# Recognizing a Mixed Nonpolar and Acidic Surface on an HNH Protein

A surface that mixes nonpolar side chains with carboxylates poses a chemical problem: a binder must cover the former without stripping water from the latter and leaving them unpaired. The site studied here, on a bacterial HNH nuclease domain-containing protein, was of this kind.

Target sequence: MGANYPTRIILAFRSGGVCAFPKCGKHLTYDAQVGDDTYIGEAAHIRGEKPTAARYDAAMTDAERDNVRNLIYLCTDHHTIIDKVEADWPTATLQQLKDSHEKQVRQAMEAAFADVAFPELQNAVSWVASQAPAGNGSFDLTAPDEKIKKNALSNGSRHIIAAGLTSRATVGDYVEAEAQLDPDFPERLKAGFLEEYYARRKEGHKGDELFELMCAFAQRGLRRQADKTAGIAVLIYLFEICDVFEK

Starting minibinder: SRRKRRILAEFYALMLAEFEKRGGKVTFLEAVNRFKAFAKEEGVEDERPYKEEFKAIYMYFFKKFN

Here is the predicted structure of the unmutated complex.
């Protein structure tokens, strides 16, 4: 059965939607122009899922095997390679590749906040144009009663939030300008993000897991680093002004 | 429509002048405010039909000067 869908999505987000195999660089995101955007990479087990699988560790529980910490995001070809040529790809090597790749992704994301401007923001929220008008059936846009406690998040999540807040004024100006041309835009944007938030809360996600699922949502379908970072900037802005975050 | 094309052509000229004058330092919000002021002078009551063309004009100049 393998890792569940939320775990696969969090892995994809941490991997930037890109294959973690050295020098591959393959984008594993389905292009919106072909259909709905999806994260299409494989969540490859570092330590094998079953006794006959590569690098199996009998001491692990099944929960540990399917945990995001034991998964590396790969294209199909490289997933096959690491399992077929197991001797070249021991557990320690794969763990180092995962950690190095995810670190590079985070560093690139944080650095790109300085590059967030009109083109990146427009690309990141282009889906709002196809959103149903805000009106009947929209979520209540008042502050949600179930919030994200920032001081209970991991250091990684807190750094992303702090970095994203440096773009708060830029995002706010963008949203205000869009609203002057289309008064329904801010409510459609908020509704889209809050609908996702409430759906993930209803599924029981909290803390870092919830935050990362929302990040994956904000970046869905985007490939350029600056566009992906702009998506995060929008998320952080909206969560700040809608009082989703608390101290 | 002929009126819409004229209004957008005049706005294009205004944007060019503004970008040149300010060395490319024209924010999207500033451009929107300039357009709304111009549209009001022209008797435009609903700016929604101009939205996409206006954004295309701003994107063109933003990329040209930045």
């Amino acid at each position: 059965m393998g890792a569940n869908y939320p775990t696969r999505i969090i892995l994809a987000f941490r991997s930037g939607g890109v294959c973690a195999f050295p020098k591959c660089g393959k984008h594993l995101t389905y292009d919106a122009q072909v259909g709905d955007d999806t994260y299409i990479g494989e969540a490859a087990h570092i330590r094998g899922e079953k006794p006959t699988a590569a690098r199996y560790d009998a001491a692990m529980t099944d929960a540990e095997r399917d945990n995001v910490r034991n998964l590396i995001y790969l294209c199909t070809d490289h997933h096959t390679i690491i399992d077929k040529v197991e001797a070249d790809w021991p557990t320690a090597t794969l763990q180092q590749l995962k950690d190095s790749h995810e670190k590079q992704v985070r560093q690139a994301m944080e650095a790109a906040f300085a590059d967030v401007a009109f083109p990146e923001l427009q690309n990141a929220v282009s889906w709002v144009a196809s959103q149903a008008p805000a009106g009947n059936g929209s979520f209540d846009l008042t502050a949600p009663d179930e919030k994200i406690k920032k001081n209970a998040l991991s250091n990684g999540s807190r750094h992303i939030i702090a970095a994203g807040l440096t773009s708060r004024a830029t995002v706010g100006d963008y949203v205000e300008a869009e609203a002057q041309l289309d008064p329904d835009f801010p409510e459609r944007l908020k509704a889209g993000f809050l609908e996702e938030y409430y759906a993930r809360r209803k599924e029981g996600h909290k803390g870092d897991e919830l935050f990362e699922l929302m990040c994956a949502f904000a970046q869905r379908g985007l490939r350029r680093q600056a566009d992906k970072t702009a998506g995060i900037a929008v998320l952080i802005y909206l969560f700040e002004i809608c009082d989703v975050f608390e101290k | 429509s002929r009126r819409k094309r004229r209004i957008l052509a005049e706005f294009y000229a205004l944007m060019l002048a503004e970008f040149e004058k300010r060395g490319g330092k024209v924010t999207f919000l500033e451009a929107v405010n300039r357009f709304k002021a111009f549209a009001k002078e022209e008797g435009v009551e609903d700016e929604r039909p101009y939205k996409e063309e206006f954004k295309a004009i701003y994107m063109y100049f933003f990329k040209k000067f930045n």

All structures, and all judgments of whether a mutation helped or harmed binding, were computed rather than measured. Each variant was made from the incumbent, the best design up to that point, and compared with it. The binder had 66 residues, so every three-digit position belongs to the target.

## Helix 2 and the target's E176–L181 stretch

The first variant combined N33R and K36V in the binder's helix 2. N33 had grazed target Q180, while K36 lay against that residue and hydrogen-bonded to its backbone. When modeled, the pair appeared to enhance binding, and both mutations were carried forward. R33 formed a salt bridge with E176, V36 only brushed Q180, and binder F35 settled against L181. Either new contact might have helped, but neither mutation was tested alone.

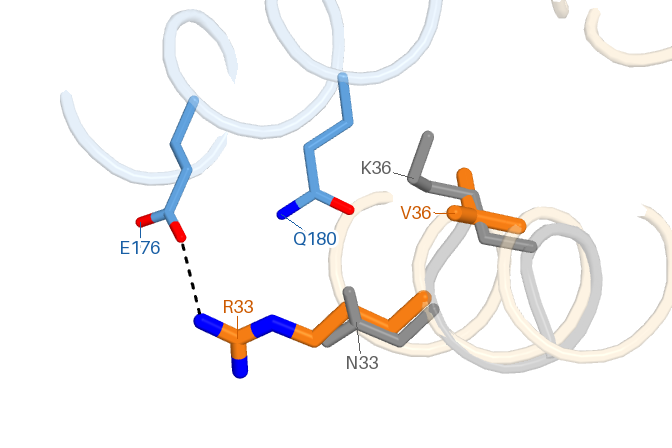
N33R and K36V beside target E176 and Q180, with old side chains gray, new ones orange and target residues blue. Here and below, any dashes link polar atoms that lie close in one sampled model; a bond that most other predictions lack is treated as absent in the text.

L29H replaced a leucine resting on target D173, E176 and A177. It was expected to lower affinity sharply. H29 touched A177 and hydrogen-bonded to Q180, but the other leucine contacts and the R33 salt bridge disappeared. The hydrogen bond probably could not repay the lost packing.

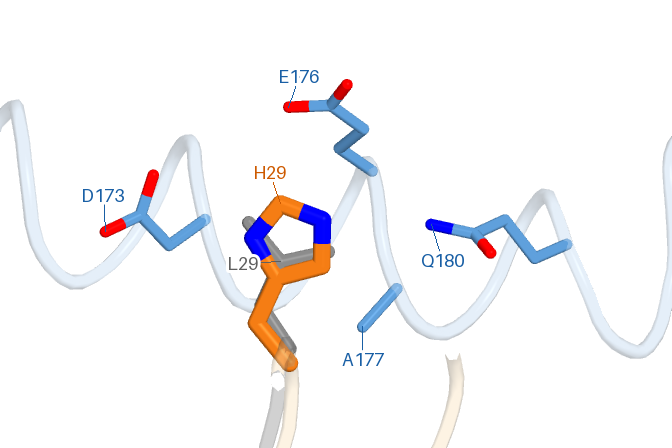
L29H with target D173, E176, A177 and Q180.

## Contacts around L181 and P119

F54W and M59I altered helix 3, where F54 had met target L181 and M59 had covered F118 and P119. In the prediction, this variant behaved as a severely compromised binder. It could not be placed reliably on the target. The larger indole or the β-branched isoleucine may have fitted poorly, but their effects could not be separated.

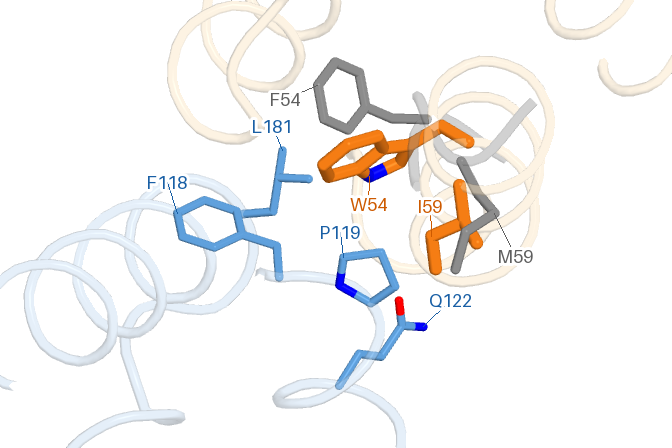
F54W and M59I with target F118, P119, Q122 and L181.

V36L lengthened a helix 2 side chain that scarcely reached target Q180. Predicted affinity stood below the incumbent's. Leucine made equally little contact, and target L181 gained binder K55 as a neighbor while losing F35. The extra bulk may have disturbed nearby packing.

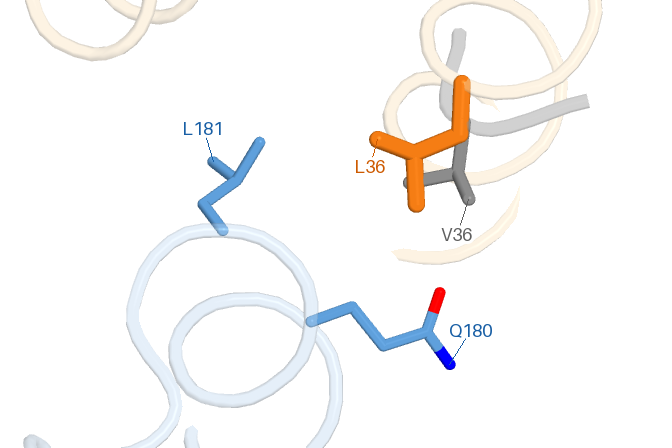
V36L with target Q180 and L181.

K51D reversed the charge of a helix 3 lysine that lay against target L181 and formed a salt bridge with D182, close to the like-charged R188. As modeled, it appeared to impair binding greatly. No dependable arrangement emerged, plausibly because a short carboxylate was repelled by the target's nearby acids.

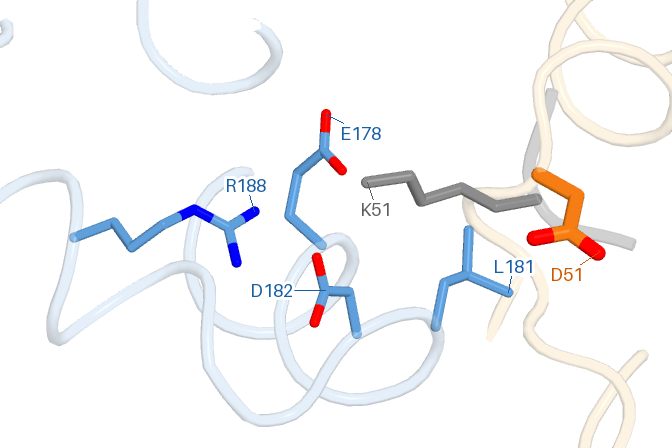
K51D laid onto the earlier design's pose, with target E178, L181, D182 and R188.

L29I and R48G came together. L29 had contacted target D173, E176 and A177, while R48, in helix 3, lay against D182 and paired with D184. The mutations were expected to lower affinity substantially. The binding geometry became uncertain. Glycine removed a charged side chain and may have loosened the helix, although altered branching at position 29 could also have mattered.

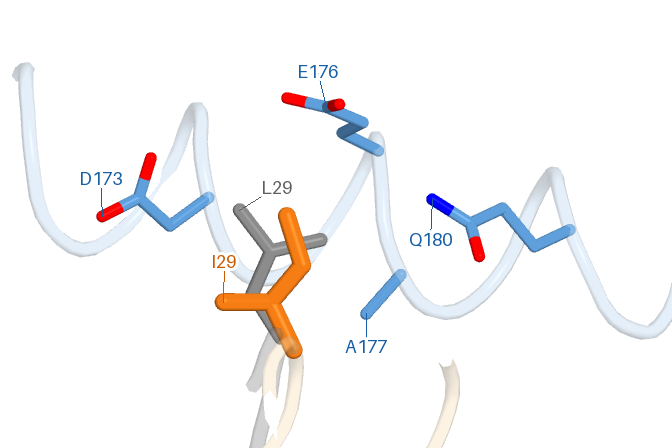
L29I with target D173, E176, A177 and Q180.

## Helix 3 and the F118–Q122 patch

F62Y added a hydroxyl to the helix 3 ring that rested on target P119. The variant behaved computationally as an improved binder and became the incumbent. Y62 kept the proline contact, a pairing that generally suits aromatic rings. No new contact explained the gain.

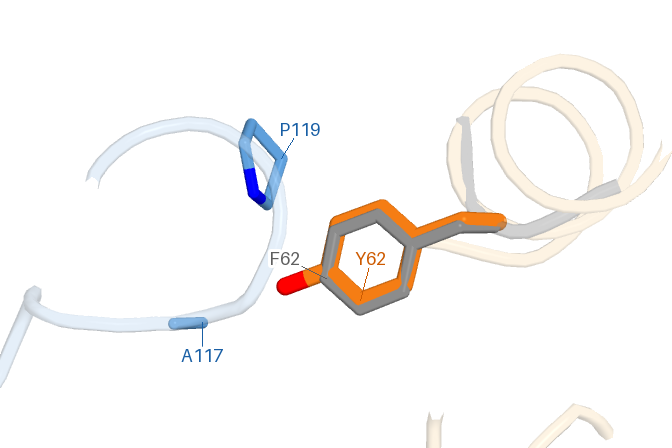
F62Y with target A117 and P119.

V32W was paired with K55Q. In helix 2, V32 had fitted against target A177, Q180 and L181; in helix 3, K55 had touched F118, hydrogen-bonded to Q122 and formed a salt bridge with E178. Computed affinity fell far below the incumbent's, and no reliable complex was obtained. Crowding by tryptophan, loss of the charge pair, or both could have been responsible.

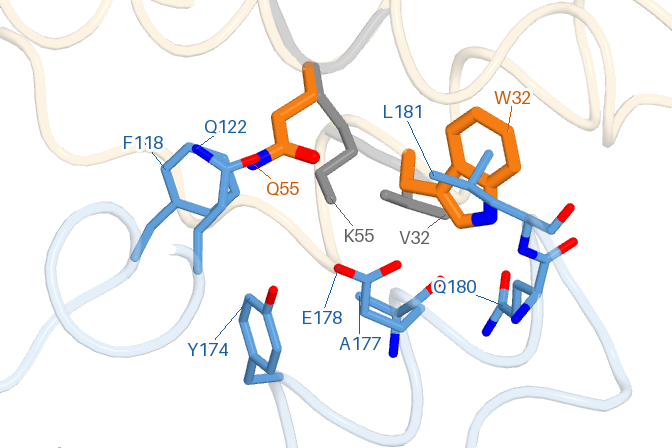
V32W and K55Q laid onto the earlier design's pose, with target F118, Q122, Y174, A177, E178, Q180 and L181.

Y58H changed the helix 3 tyrosine that leaned on target F118. In the model, it appeared to weaken binding severely. The binder's placement was unresolved, but the smaller, more polar imidazole was probably a poorer partner for the phenyl ring.

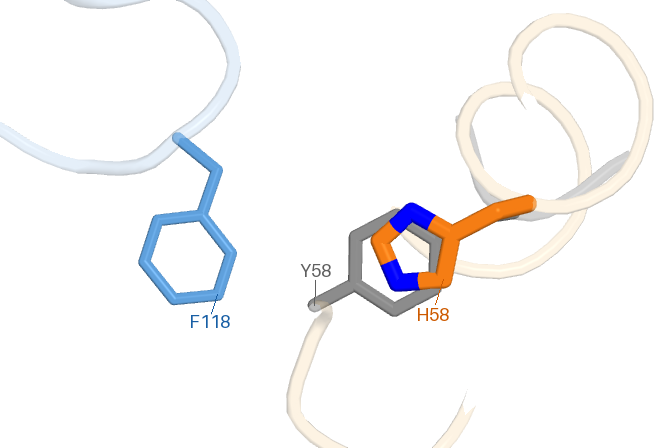
Y58H with target F118.

## L181 and the adjoining acidic loop

F54V shrank a helix 3 side chain in contact with target L181. It was expected to raise affinity and was carried forward. V54 still reached L181, although the F28–E178 and V32–Q180 contacts and the R33–E176 salt bridge were lost. These losses did not explain the improvement; perhaps the smaller residue let the helices sit more comfortably.

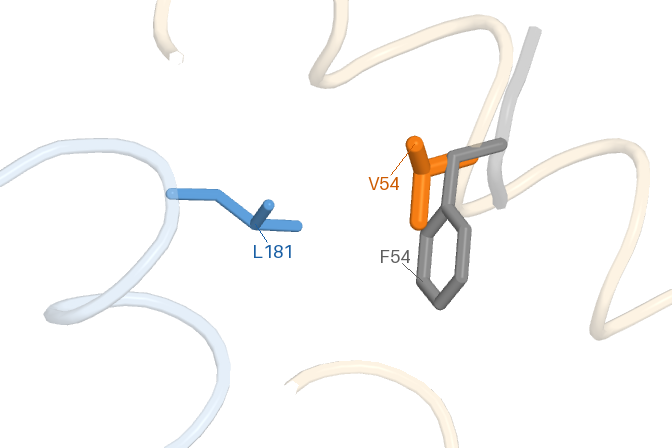
F54V with target L181.

R48Y replaced an arginine that now lay along target D182 and P183, formed a salt bridge with D184 and shared a backbone-to-backbone hydrogen bond with L181. The variant was predicted to behave as a compromised binder. Y48 found no steady partner, and binder E47 lost L181, though V32 regained Q180. A flexible cation apparently suited this acidic loop better than a neutral ring.

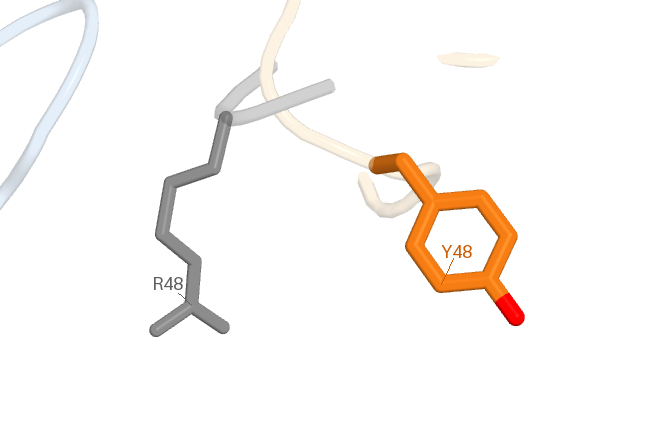
R48Y, with the old binder laid onto the new pose and no target residue near enough to draw.

V36L was tried again in the updated incumbent, where valine still only skimmed target Q180. Modeled affinity stood below the incumbent's. This time leucine made fuller contact with Q180, but the backbone hydrogen bond between binder R48 and target L181 vanished. In both backgrounds, the longer residue seemed to cost a contact elsewhere.

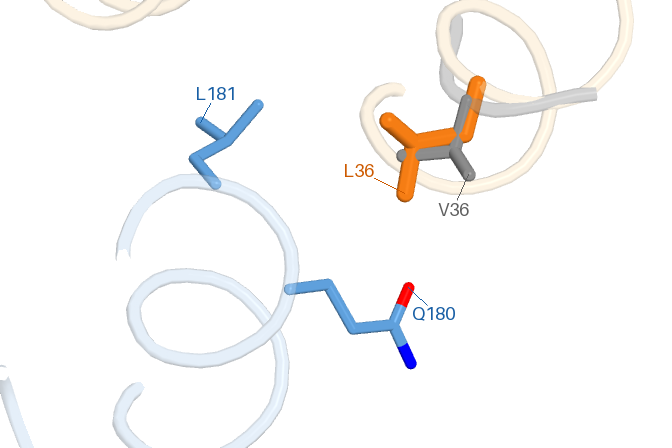
V36L beside target Q180 and L181.

## The face spanning A177 and F118

V32Y and Y58M introduced a ring in helix 2 and removed one from helix 3. V32 had touched target A177 and L181, and Y58 had touched F118. Modeled together, they appeared to impair binding greatly, leaving no trustworthy orientation. The result was consistent with limited room at position 32 or a preference for tyrosine at 58, without distinguishing between them.

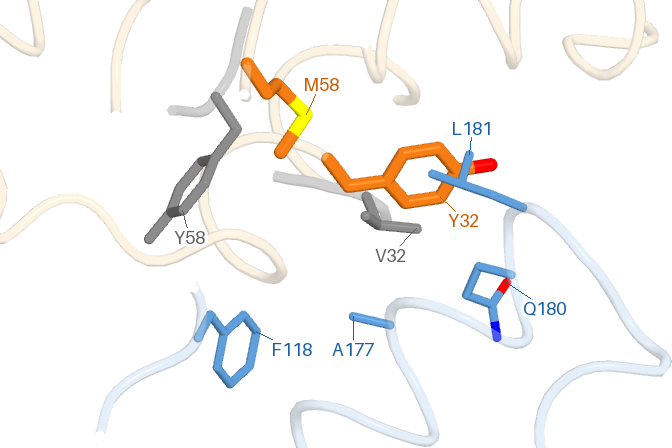
V32Y and Y58M with target F118, A177, Q180 and L181.

L29N accompanied the reversion Y62F. L29 had spanned target D173, E176 and A177, and Y62 had covered P119. This combination was expected to lower affinity steeply, and its placement was uncertain. Because phenylalanine at 62 had supported a defined complex earlier, the polar asparagine was the likelier main cause, though it was not tested alone.

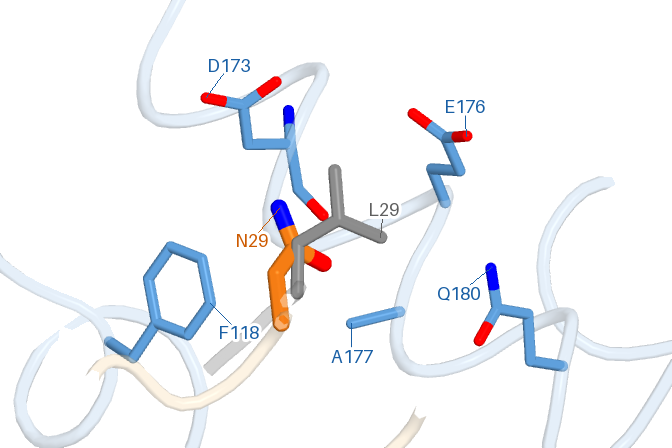
L29N with target F118, D173, E176, A177 and Q180.

## Polar contacts near E178 and Q180

K51Q neutralized a lysine that paired with target E178 and D182 and lay against L181, near R188. The variant was predicted to bind about as well as the incumbent, which was retained. Q51 hydrogen-bonded to E178 and kept L181. Elsewhere, binder F28 regained E178 and R33 again paired with E176, while K55 lost Q122. These exchanges, with less repulsion from R188, may have offset the missing lysine salt bridges.

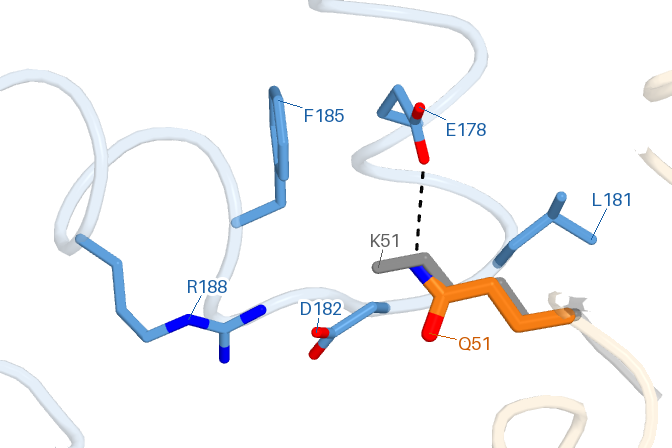
K51Q with target E178, L181, D182, F185 and R188.

R33K and K51R each exchanged one cation for another. R33 had only grazed target Q180, whereas K51 had engaged E178, L181 and D182. Computed affinity stood roughly level with the incumbent's, and the pair was not adopted. K33 remained marginal, and R51 kept L181 and the E178 salt bridge, suggesting that its contact with D182 was dispensable.

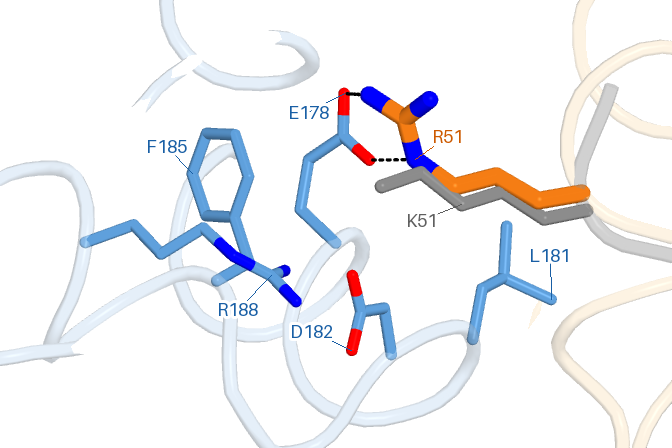
K51R with target E178, L181, D182, F185 and R188.

E47R reversed the charge of a binder loop residue that rested on target L181. As modeled, it appeared to leave binding essentially unaffected, so the incumbent stayed. R47 hydrogen-bonded to the backbone of Q180 instead, apparently an even trade.

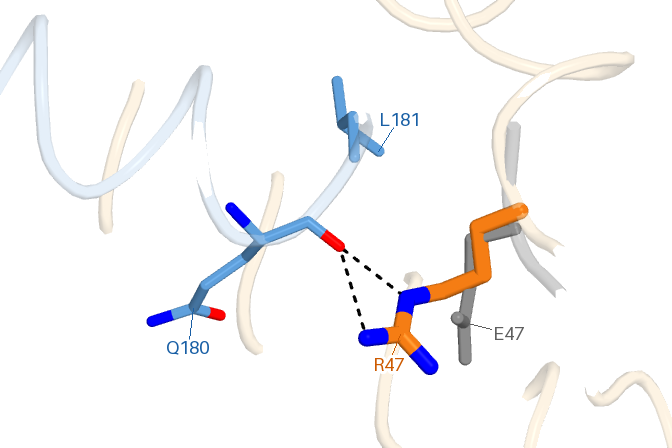
E47R with target Q180 and L181.

## The interface as a whole

The best design overall carried N33R, K36V, F54V and F62Y. It was predicted to bind far better than the start, and its interface was modeled with confidence.

Final sequence: SRRKRRILAEFYALMLAEFEKRGGKVTFLEAVRRFVAFAKEEGVEDERPYKEEVKAIYMYFYKKFN

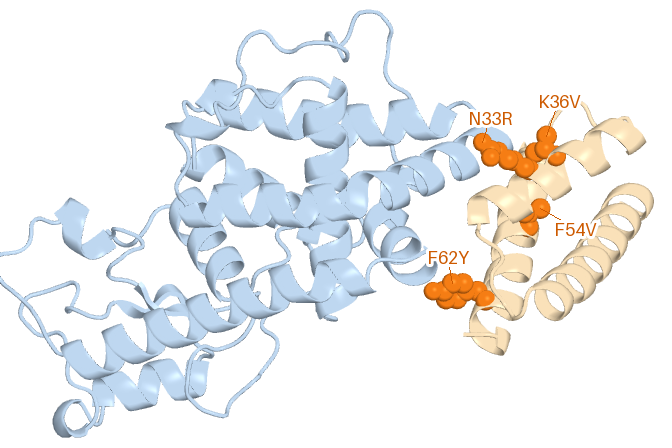
The whole final complex, with the target pale blue, the binder pale orange and side chains that differ from the start as orange spheres.

The predictions favored a nonpolar face built from two binder helices. In helix 2, F28 met target F118, Y174 and A177, leucine at 29 lay across D173, E176 and A177, and a compact valine at 32 sat against A177 and L181. F35 also covered L181, as did position 54 in helix 3, where valine was preferred to phenylalanine. Y58, M59 and Y62 covered target F118 and P119, with tyrosine preferred to histidine at 58 and to phenylalanine at 62.

Around this face, the favored design met the target's acids with R48 and K55. Position 51 accepted lysine, glutamine or, alongside R33K, arginine, all long hydrogen-bond donors. Positions 33 and 47 tolerated some change, while 36 did better with valine than leucine.

The predictions argued against aspartate at 51, histidine at 29 and loss of the arginine at 48. Large rings at 32, other replacements of L29, and F54W, K55Q, Y58M and M59I also warranted caution, though that evidence came only from paired mutations.